Our target is the tRNA-binding domain of methionine–tRNA ligase from Enterococcus faecalis. The site we are looking at takes in the start of its chain and the neighbouring strands and loops, where hydrophobic side chains mix with lysines and arginines.

Here is the target: DFDKVELKVAEVIDCKKVKGADKLLQFRLDAGDENHRQILSGIAEFYPDPAALIGKKVVIVANLKPRKMRGQISQGMILSAESPEGKLQIVEAPKEMPNGAGIA

And here is the starting binder, a nanobody: QVKLQESGGGLVQPGGSLRLSCASSVPVSSFPSIGWYRQAPGKQRELVAGIMLHNFLDYADSVKGRFTISRDDAKNTVFLQMNSLTTEDTAVYYCNAEAIARRRIYEYWGQGTQVTVSS

This is the structural model for those sequences.
């Protein structure tokens, strides 16, 4: 009952709060696939201006089973680092790295 | 090896309440996703309520306002408080968790607990 984790670099193309879900951000990402993917993440309280994330290179778990959250399909997980004090930041990849680049 | 064990199901009259428990053999705070699914006879298994990363709580529309998911990290247990039950809530309720460990993705299911709402 397991799959190996596939980590990829993805570029944030759009990011906004989900209507009716104050803690949920909706990310549209270019992970090097033919079409952009959507990931939902419960980190809105840490990013009050989600648009500031547009253009950033992030790291995703690309092969999670798709899941429905608040009527939307989420196709992965965005990696975050959380300090012992409860501060959270999304893990970023270098800007030069191509979208879809694999991570080991 | 992770084990999930449900309890608290039973027979209850319409309008009644039940509290389901899902005991985990490992800390429940370590799961990116843990929660409850249900399956009624002749229907597909559906999400009821879940606790996702960063304490995001998600509920099916049919149970919002009536059901509350919570967890007690010290007891490694997730709860589903079910109020104002109707016959449409009759189903087997399953605990489900998704974990990522050692570069692998795992999914765990409990064996289920029957909830029957009947006059």
């Amino acid at each position: 009952d397991f799959d190996k984790v596939e980590l990829k670099v993805a570029e944030v193309i759009d990011c906004k709060k989900v209507k009716g879900a104050d803690k949920l951000l909706q990310f549209r990402l270019d992970a090097g696939d033919e079409n952009h993917r959507q990931i939902l993440s419960g980190i809105a309280e840490f990013y009050p201006d989600p648009a500031a994330l547009i253009g950033k290179k992030v790291v995703i778990v690309a092969n999670l089973k798709p899941r429905k959250m608040r009527g939307q399909i989420s196709q992965g997980m965005i990696l975050s680092a959380e300090s012992p004090e409860g501060k959270l930041q999304i893990v970023e990849a270098p800007k030069e790295m191509p979208n879809g680049a694999g991570i080991a | 090896q992770v084990k999930l064990q449900e309890s608290g199901g039973g027979l209850v009259q319409p309008g009644g309440s039940l509290r389901l428990s899902c005991a985990s053999s490992v800390p429940v705070s370590s799961f990116p996703s843990i929660g409850w699914y249900r399956q009624a006879p002749g229907k597909q298994r559906e999400l009821v309520a879940g606790i996702m990363l960063h304490n995001f709580l998600d509920y099916a529309d049919s149970v919002k306002g009536r059901f509350t998911i919570s967890r007690d990290d010290a007891k490694n247990t997730v709860f589903l408080q079910m109020n104002s039950l109707t016959t449409e809530d009759t189903a087997v309720y399953y605990c489900n968790a998704e974990a990522i460990a050692r570069r692998r993705i795992y999914e765990y299911w409990g064996q289920g607990t029957q909830v029957t709402v009947s006059s």

Residues are numbered sequentially along each chain, with no antibody numbering scheme. Every structure and outcome here is computed, and nothing is measured. Each trial makes one or more replacements in the working design, meaning the best so far, and we keep them only if the variant ranks higher.

## Trial 1: R102A

We begin in the binder's CDR3 loop with R102A, and predicted affinity is essentially unchanged. Neither arginine nor alanine holds a lasting contact with the target, so there is probably little to lose. We stay with the starting design.

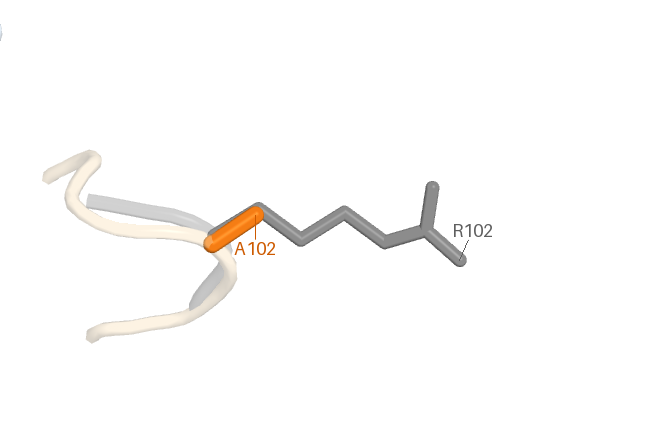
R102A, with the old side chain gray and the new one orange; target residues, blue in close-ups, are too distant to appear here. The close-ups each come from a single predicted structure, whose polar contacts are dashed; only those that persist from model to model count as bonds in the text.

## Trial 2: I105V

Also in CDR3, I105V gives a predicted loss. The isoleucine makes a backbone-to-backbone hydrogen bond with target D3 and rests against V5, N63 and L64. With valine, the binder cannot be placed reliably. Being one carbon shorter, it may underfill that space.

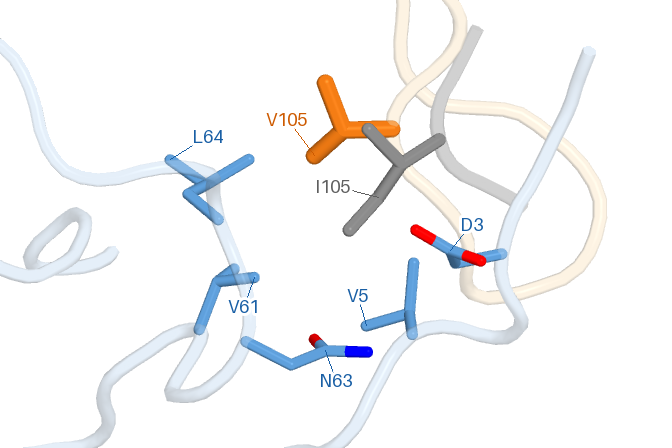
I105V, laid onto the earlier design's pose, beside target D3, V5, N63 and L64.

## Trial 3: D58S

Over in CDR2, D58S ranks lower. The aspartate only grazes target K68, M69 and R70, and the serine variant's pose is uncertain. Such light contact explains little, although a negative charge may be useful near these basic residues.

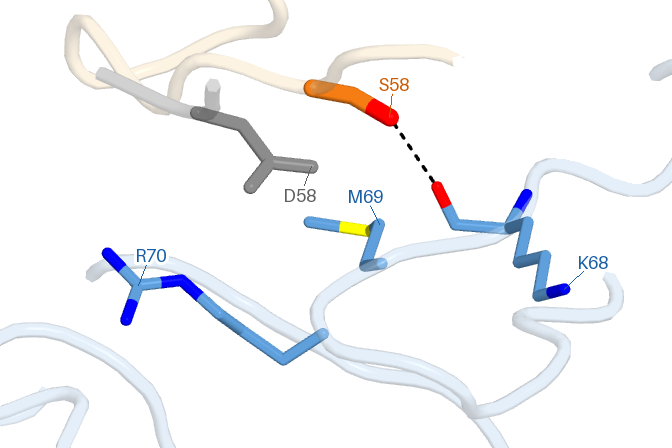
D58S with target K68, M69 and R70.

## Trial 4: S33R

In CDR1, S33R is predicted to boost binding. Serine hydrogen-bonds to target R67, whereas the new arginine lies against it, and binder M52 loses its own contact with R67. Notice that this brings like charges together. Arginines can stack their flat ends, and binder E98, salt-bridged to R67, may offset the repulsion. We carry S33R forward.

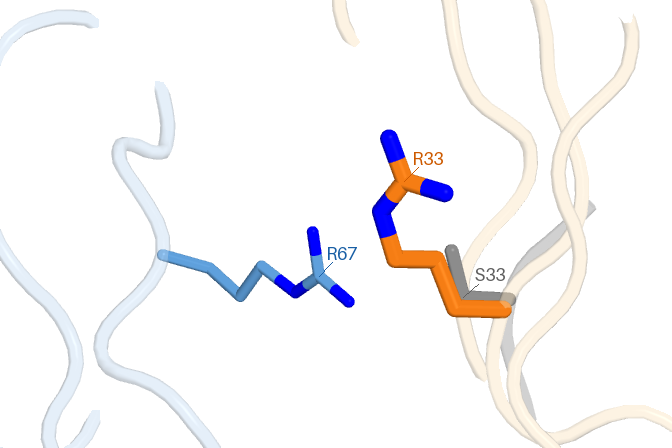
S33R beside target R67.

## Trial 5: F56R

Back in CDR2, F56R brings a large predicted loss. The phenylalanine nestles against target L24, M69 and R70; with arginine, no dependable pose emerges. A likely reading is that this greasy patch suits a ring and poorly accommodates a positive charge beside R70.

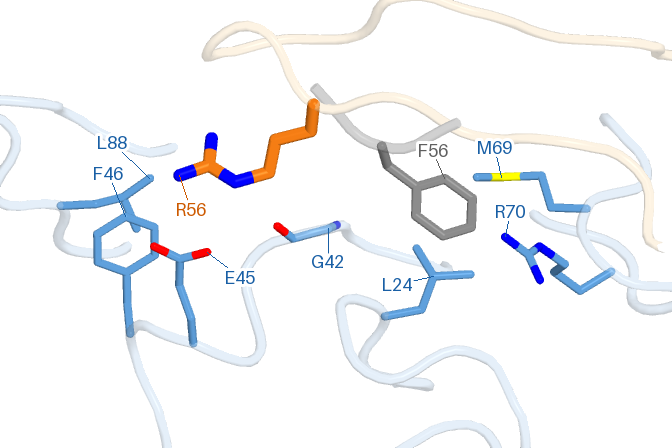
F56R among target residues including L24, M69 and R70.

## Trial 6: E107L

With E107L in CDR3, predicted affinity decreases. The glutamate forms a salt bridge with target K65, which leucine cannot do, and the variant's placement is in doubt. Losing that charge pair is the probable cause.

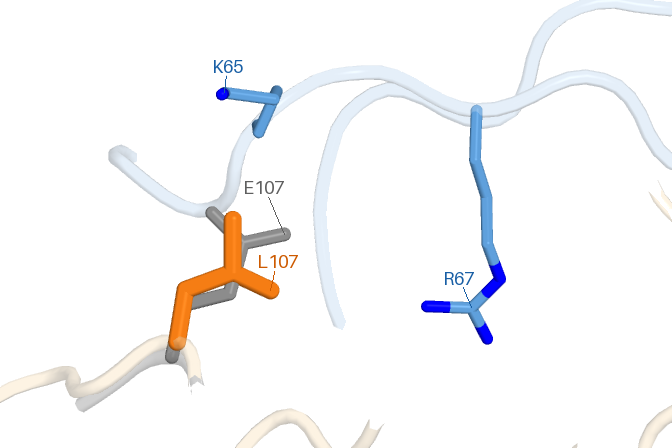
E107L near target K65 and R67.

## Trial 7: D58T

Returning to CDR2, we find that D58T is predicted to destabilize the complex. In the working design, D58 now forms a salt bridge with target R70 and a hydrogen bond to its backbone. The threonine variant has no reliable pose. As with serine, a neutral hydroxyl seems a poor substitute for the carboxylate.

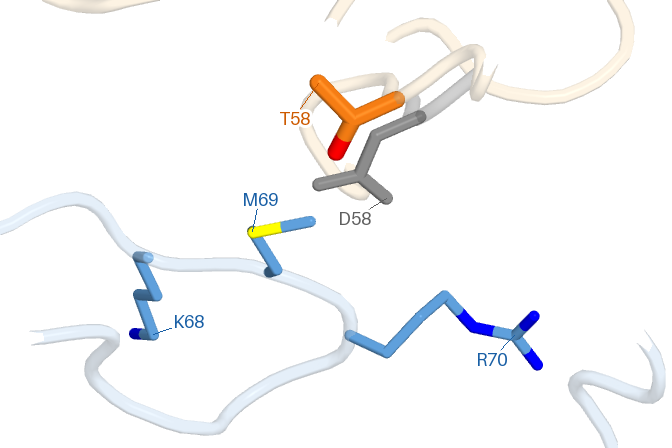
D58T with target K68, M69 and R70.

## Trial 8: R103A

In CDR3, R103A ranks about the same. The arginine hydrogen-bonds to the backbone of target I103 and touches A104, while its own backbone bonds to that of V5. Alanine keeps only the V5 bond, which suggests that the side chain adds little. The working design retains arginine.

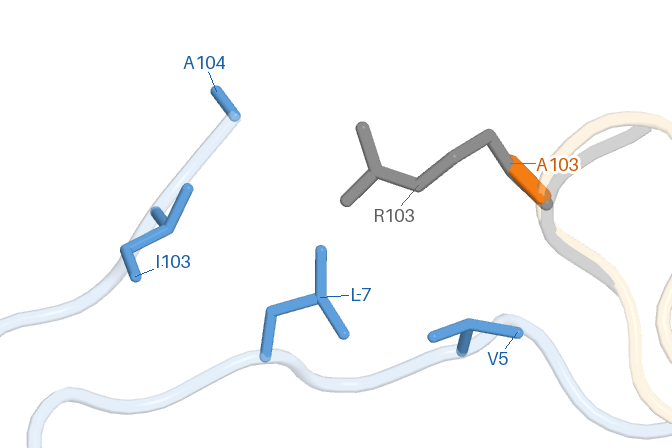
R103A beside target V5, L7, I103 and A104.

## Trial 9: I105L and E107L

Now we pair I105L with E107L in CDR3, and predicted affinity decreases sharply. Beforehand, I105 fits against target D3, V5, N63 and L64, and E107 pairs with K65; afterwards, the binding geometry is unresolved. E107L alone costs less, so leucine's different branching at 105 probably adds to the damage.

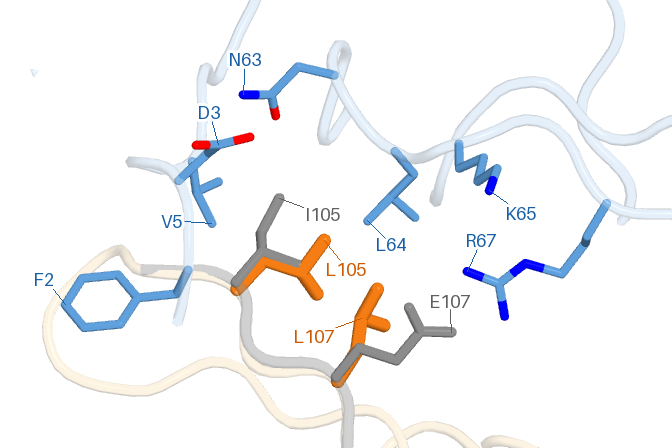
I105L and E107L with target residues including D3, V5, L64 and K65.

## Trial 10: N96Q and I105M

Another CDR3 pair, N96Q and I105M, is predicted to diminish binding. Binder N96 has no persistent target contact, while I105 sits against the patch around target V5 and L64. The variant cannot be positioned with confidence. We might suspect the methionine, but this trial cannot separate the replacements.

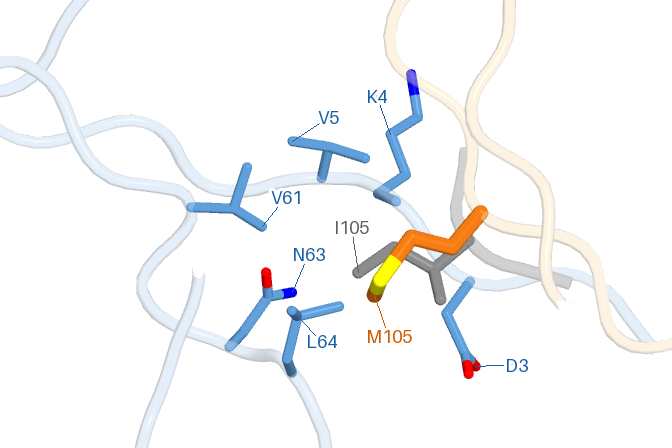
I105M with target D3, V5, N63 and L64.

## Trial 11: R103G

R103G leaves predicted binding about where it was. The CDR3 contacts with target I103 and A104 disappear, but the backbone hydrogen bond with V5 survives. Since glycine has no side chain, the main chain appears to do the work here. Again, we keep the working design.

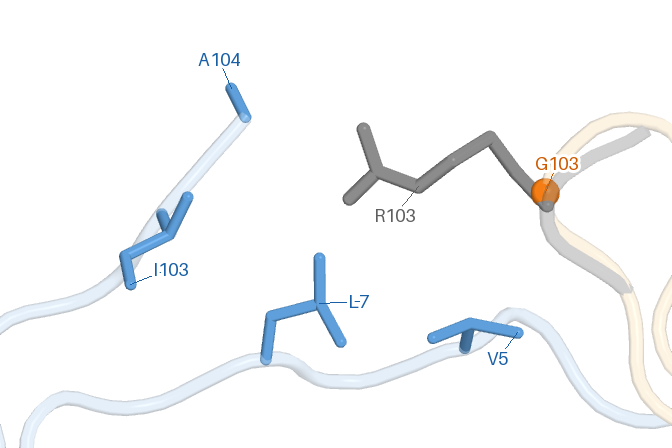
R103G beside target V5, L7, I103 and A104.

## Trial 12: D58L

D58L, in CDR2, gives a predicted loss. Leucine settles against target M69 but gives up the salt bridge and hydrogen bond with R70. Hydrophobic contact apparently does not repay that cost, and serine, threonine and leucine all lack aspartate's charge.

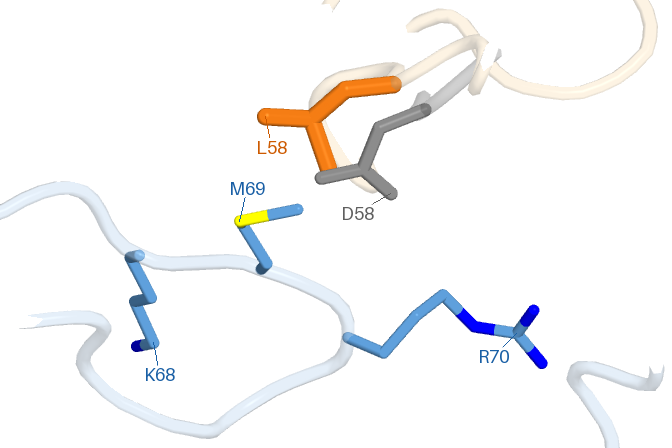
D58L with target K68, M69 and R70.

## Trial 13: D58R and R103V

Combine D58R in CDR2 with R103V in CDR3, and the design ranks far lower, with no trustworthy pose. Reversing the charge at 58 would turn attraction to target R70 into repulsion. That seems the likelier cause, though a branched valine might also disturb the backbone bond to target V5, and neither replacement is tested alone.

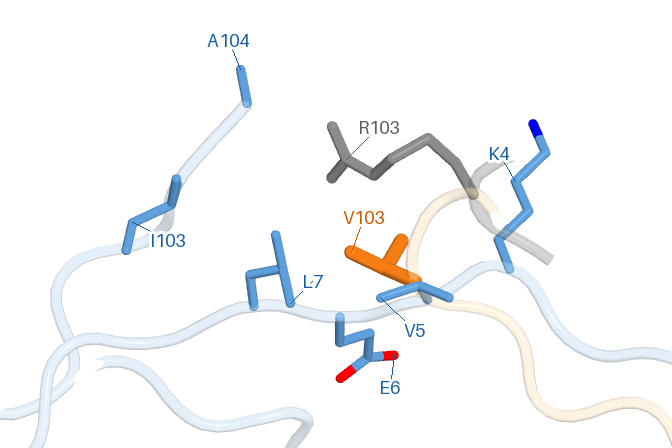
R103V, laid onto the earlier design's pose, near target V5, I103 and A104.

## Trial 14: H54L

H54L, in CDR2, is predicted to destabilize the complex severely. The histidine lies against target G42 and I43, whereas the leucine variant finds no convincing arrangement. Glycine leaves the backbone exposed, and a flat, polar ring may fit that surface better than a branched hydrocarbon.

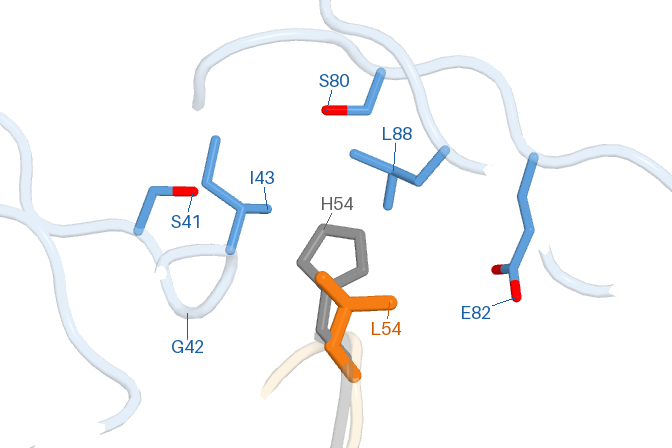
H54L among target residues including G42, I43 and L88.

## Trial 15: L57D and R103I

Predicted affinity decreases with L57D in CDR2 plus R103I in CDR3. Binder L57 only brushes target R70, while R103 contacts target V5, I103 and A104. The new pose is too uncertain to interpret, so the contacts do not tell us which replacement is responsible.

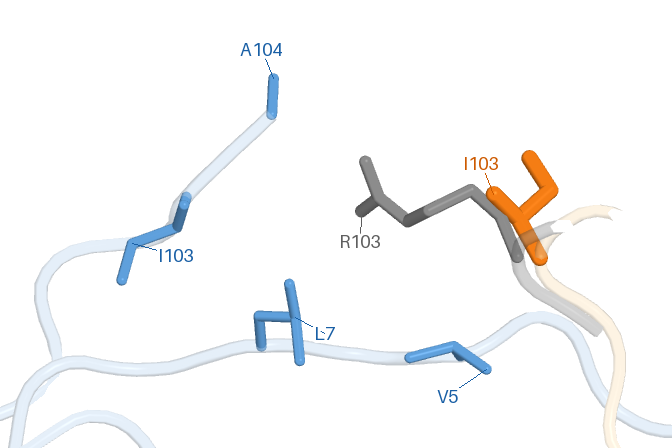
R103I beside target V5, L7, I103 and A104.

## Trial 16: Y106D

In CDR3, Y106D is predicted to diminish binding. Tyrosine leans on target F2, but aspartate hardly reaches D1 and F2. Elsewhere, binder M52 loses contact with target M69. The simplest inference is that F2 favors a broad aromatic partner over a small charged one.

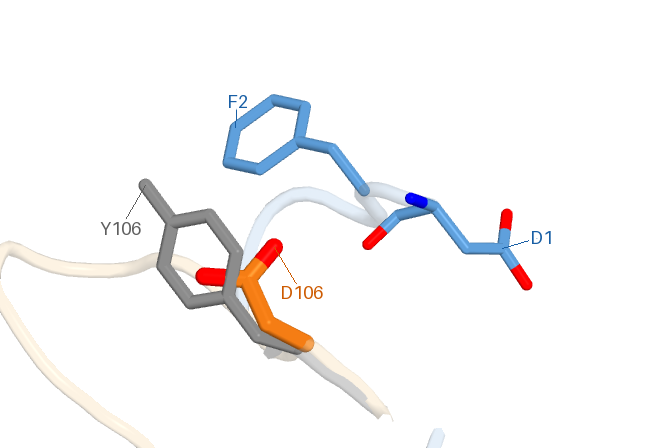
Y106D with target D1 and F2.

## Trial 17: I105M

On its own, I105M ranks lower. Methionine preserves the backbone bond with target D3 and touches the same residues as isoleucine, so the local contacts do not explain the result. Farther away, binder D58 loses its hydrogen bond to the backbone of target R70. Perhaps isoleucine's exact shape helps seat the whole binder, which would also fit the valine and leucine variants.

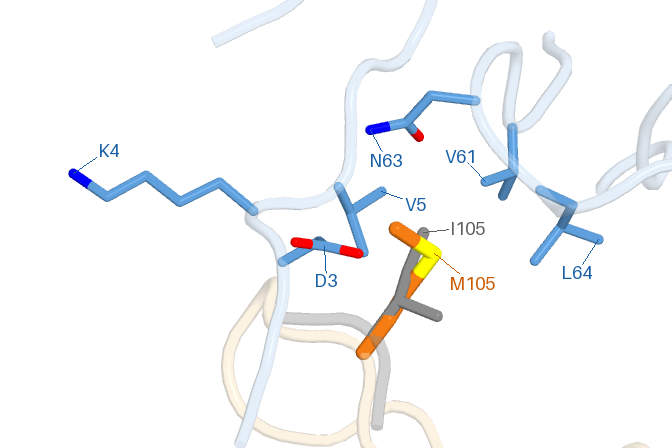
I105M among target D3, K4, V5, V61, N63 and L64.

## Trial 18: M52F

In CDR2, M52F brings a large predicted gain. Methionine touches target M69, while phenylalanine reaches both M69 and R67. A broad, rigid ring plausibly fills this space better, and aromatic faces pair well with both methionine and arginine. M52F joins S33R in the working design.

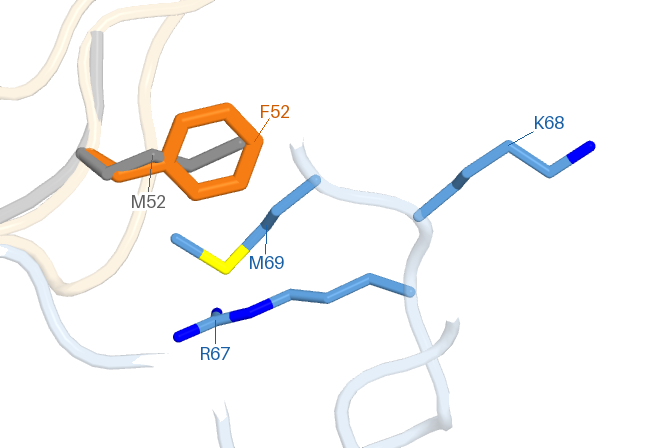
M52F with target R67, K68 and M69.

## Trial 19: P32I and L53P

With P32I in CDR1 and L53P in CDR2, predicted affinity increases. At 32, isoleucine keeps proline's contact with target M77 and adds L64. At 53, leucine skims target G42 and M77, and proline skims only M77. Elsewhere, binder Y37 gains a hydrogen bond to target R67, and binder I100 meets target V5. Fuller hydrophobic packing or a stiffer CDR2 could contribute, but we cannot credit either replacement alone. We keep both.

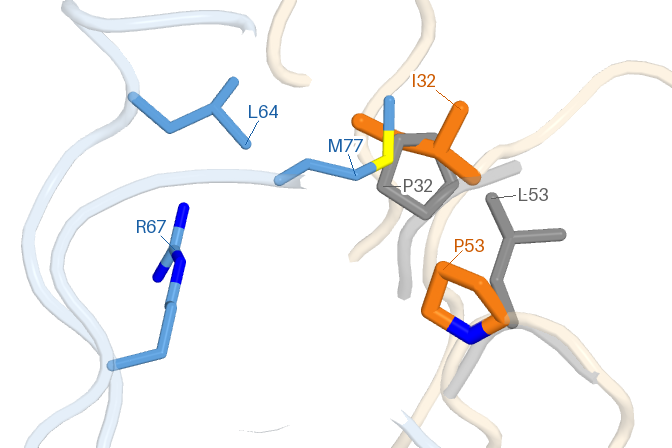
P32I and L53P with target L64, R67 and M77.

## The design and its lessons

The best design overall carries P32I, S33R, M52F and L53P. It ranks far higher than the start, and its interface is predicted with confidence.

Here is its sequence: QVKLQESGGGLVQPGGSLRLSCASSVPVSSFIRIGWYRQAPGKQRELVAGIFPHNFLDYADSVKGRFTISRDDAKNTVFLQMNSLTTEDTAVYYCNAEAIARRRIYEYWGQGTQVTVSS

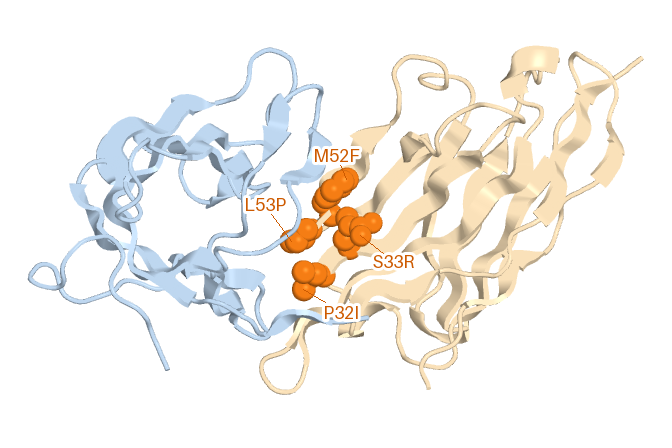
The final complex, with the target pale blue, the binder pale orange and the side chains that differ from the start as orange spheres.

So what does this target want from a binder? Along CDR3, the predictions favor backbone pairing with the start of the target chain, supported by particular side chains: isoleucine at 105 against target V5, N63 and L64, an aromatic at 106 against F2, and an acid at 107 for K65 and R67. The arginine side chains at binder positions 102 and 103 each appear dispensable.

In CDR2, they favor rings: F52 on target M69, H54 on G42, I43 and L88, and F56 on L24, M69 and R70, with aspartate at binder position 58 to pair with R70. In CDR1, they favor arginine at 33 against target R67, with binder E98 nearby to balance the charge, and isoleucine at 32 when accompanied by proline at 53.

They argue against reshaping binder I105, removing the acids at 58 or 107, swapping H54 for leucine, or trading the rings at 56 and 106 for charged groups. Overall, the predictions favor a binder that fits the hydrophobic patches closely and offers acidic partners to the basic residues around them.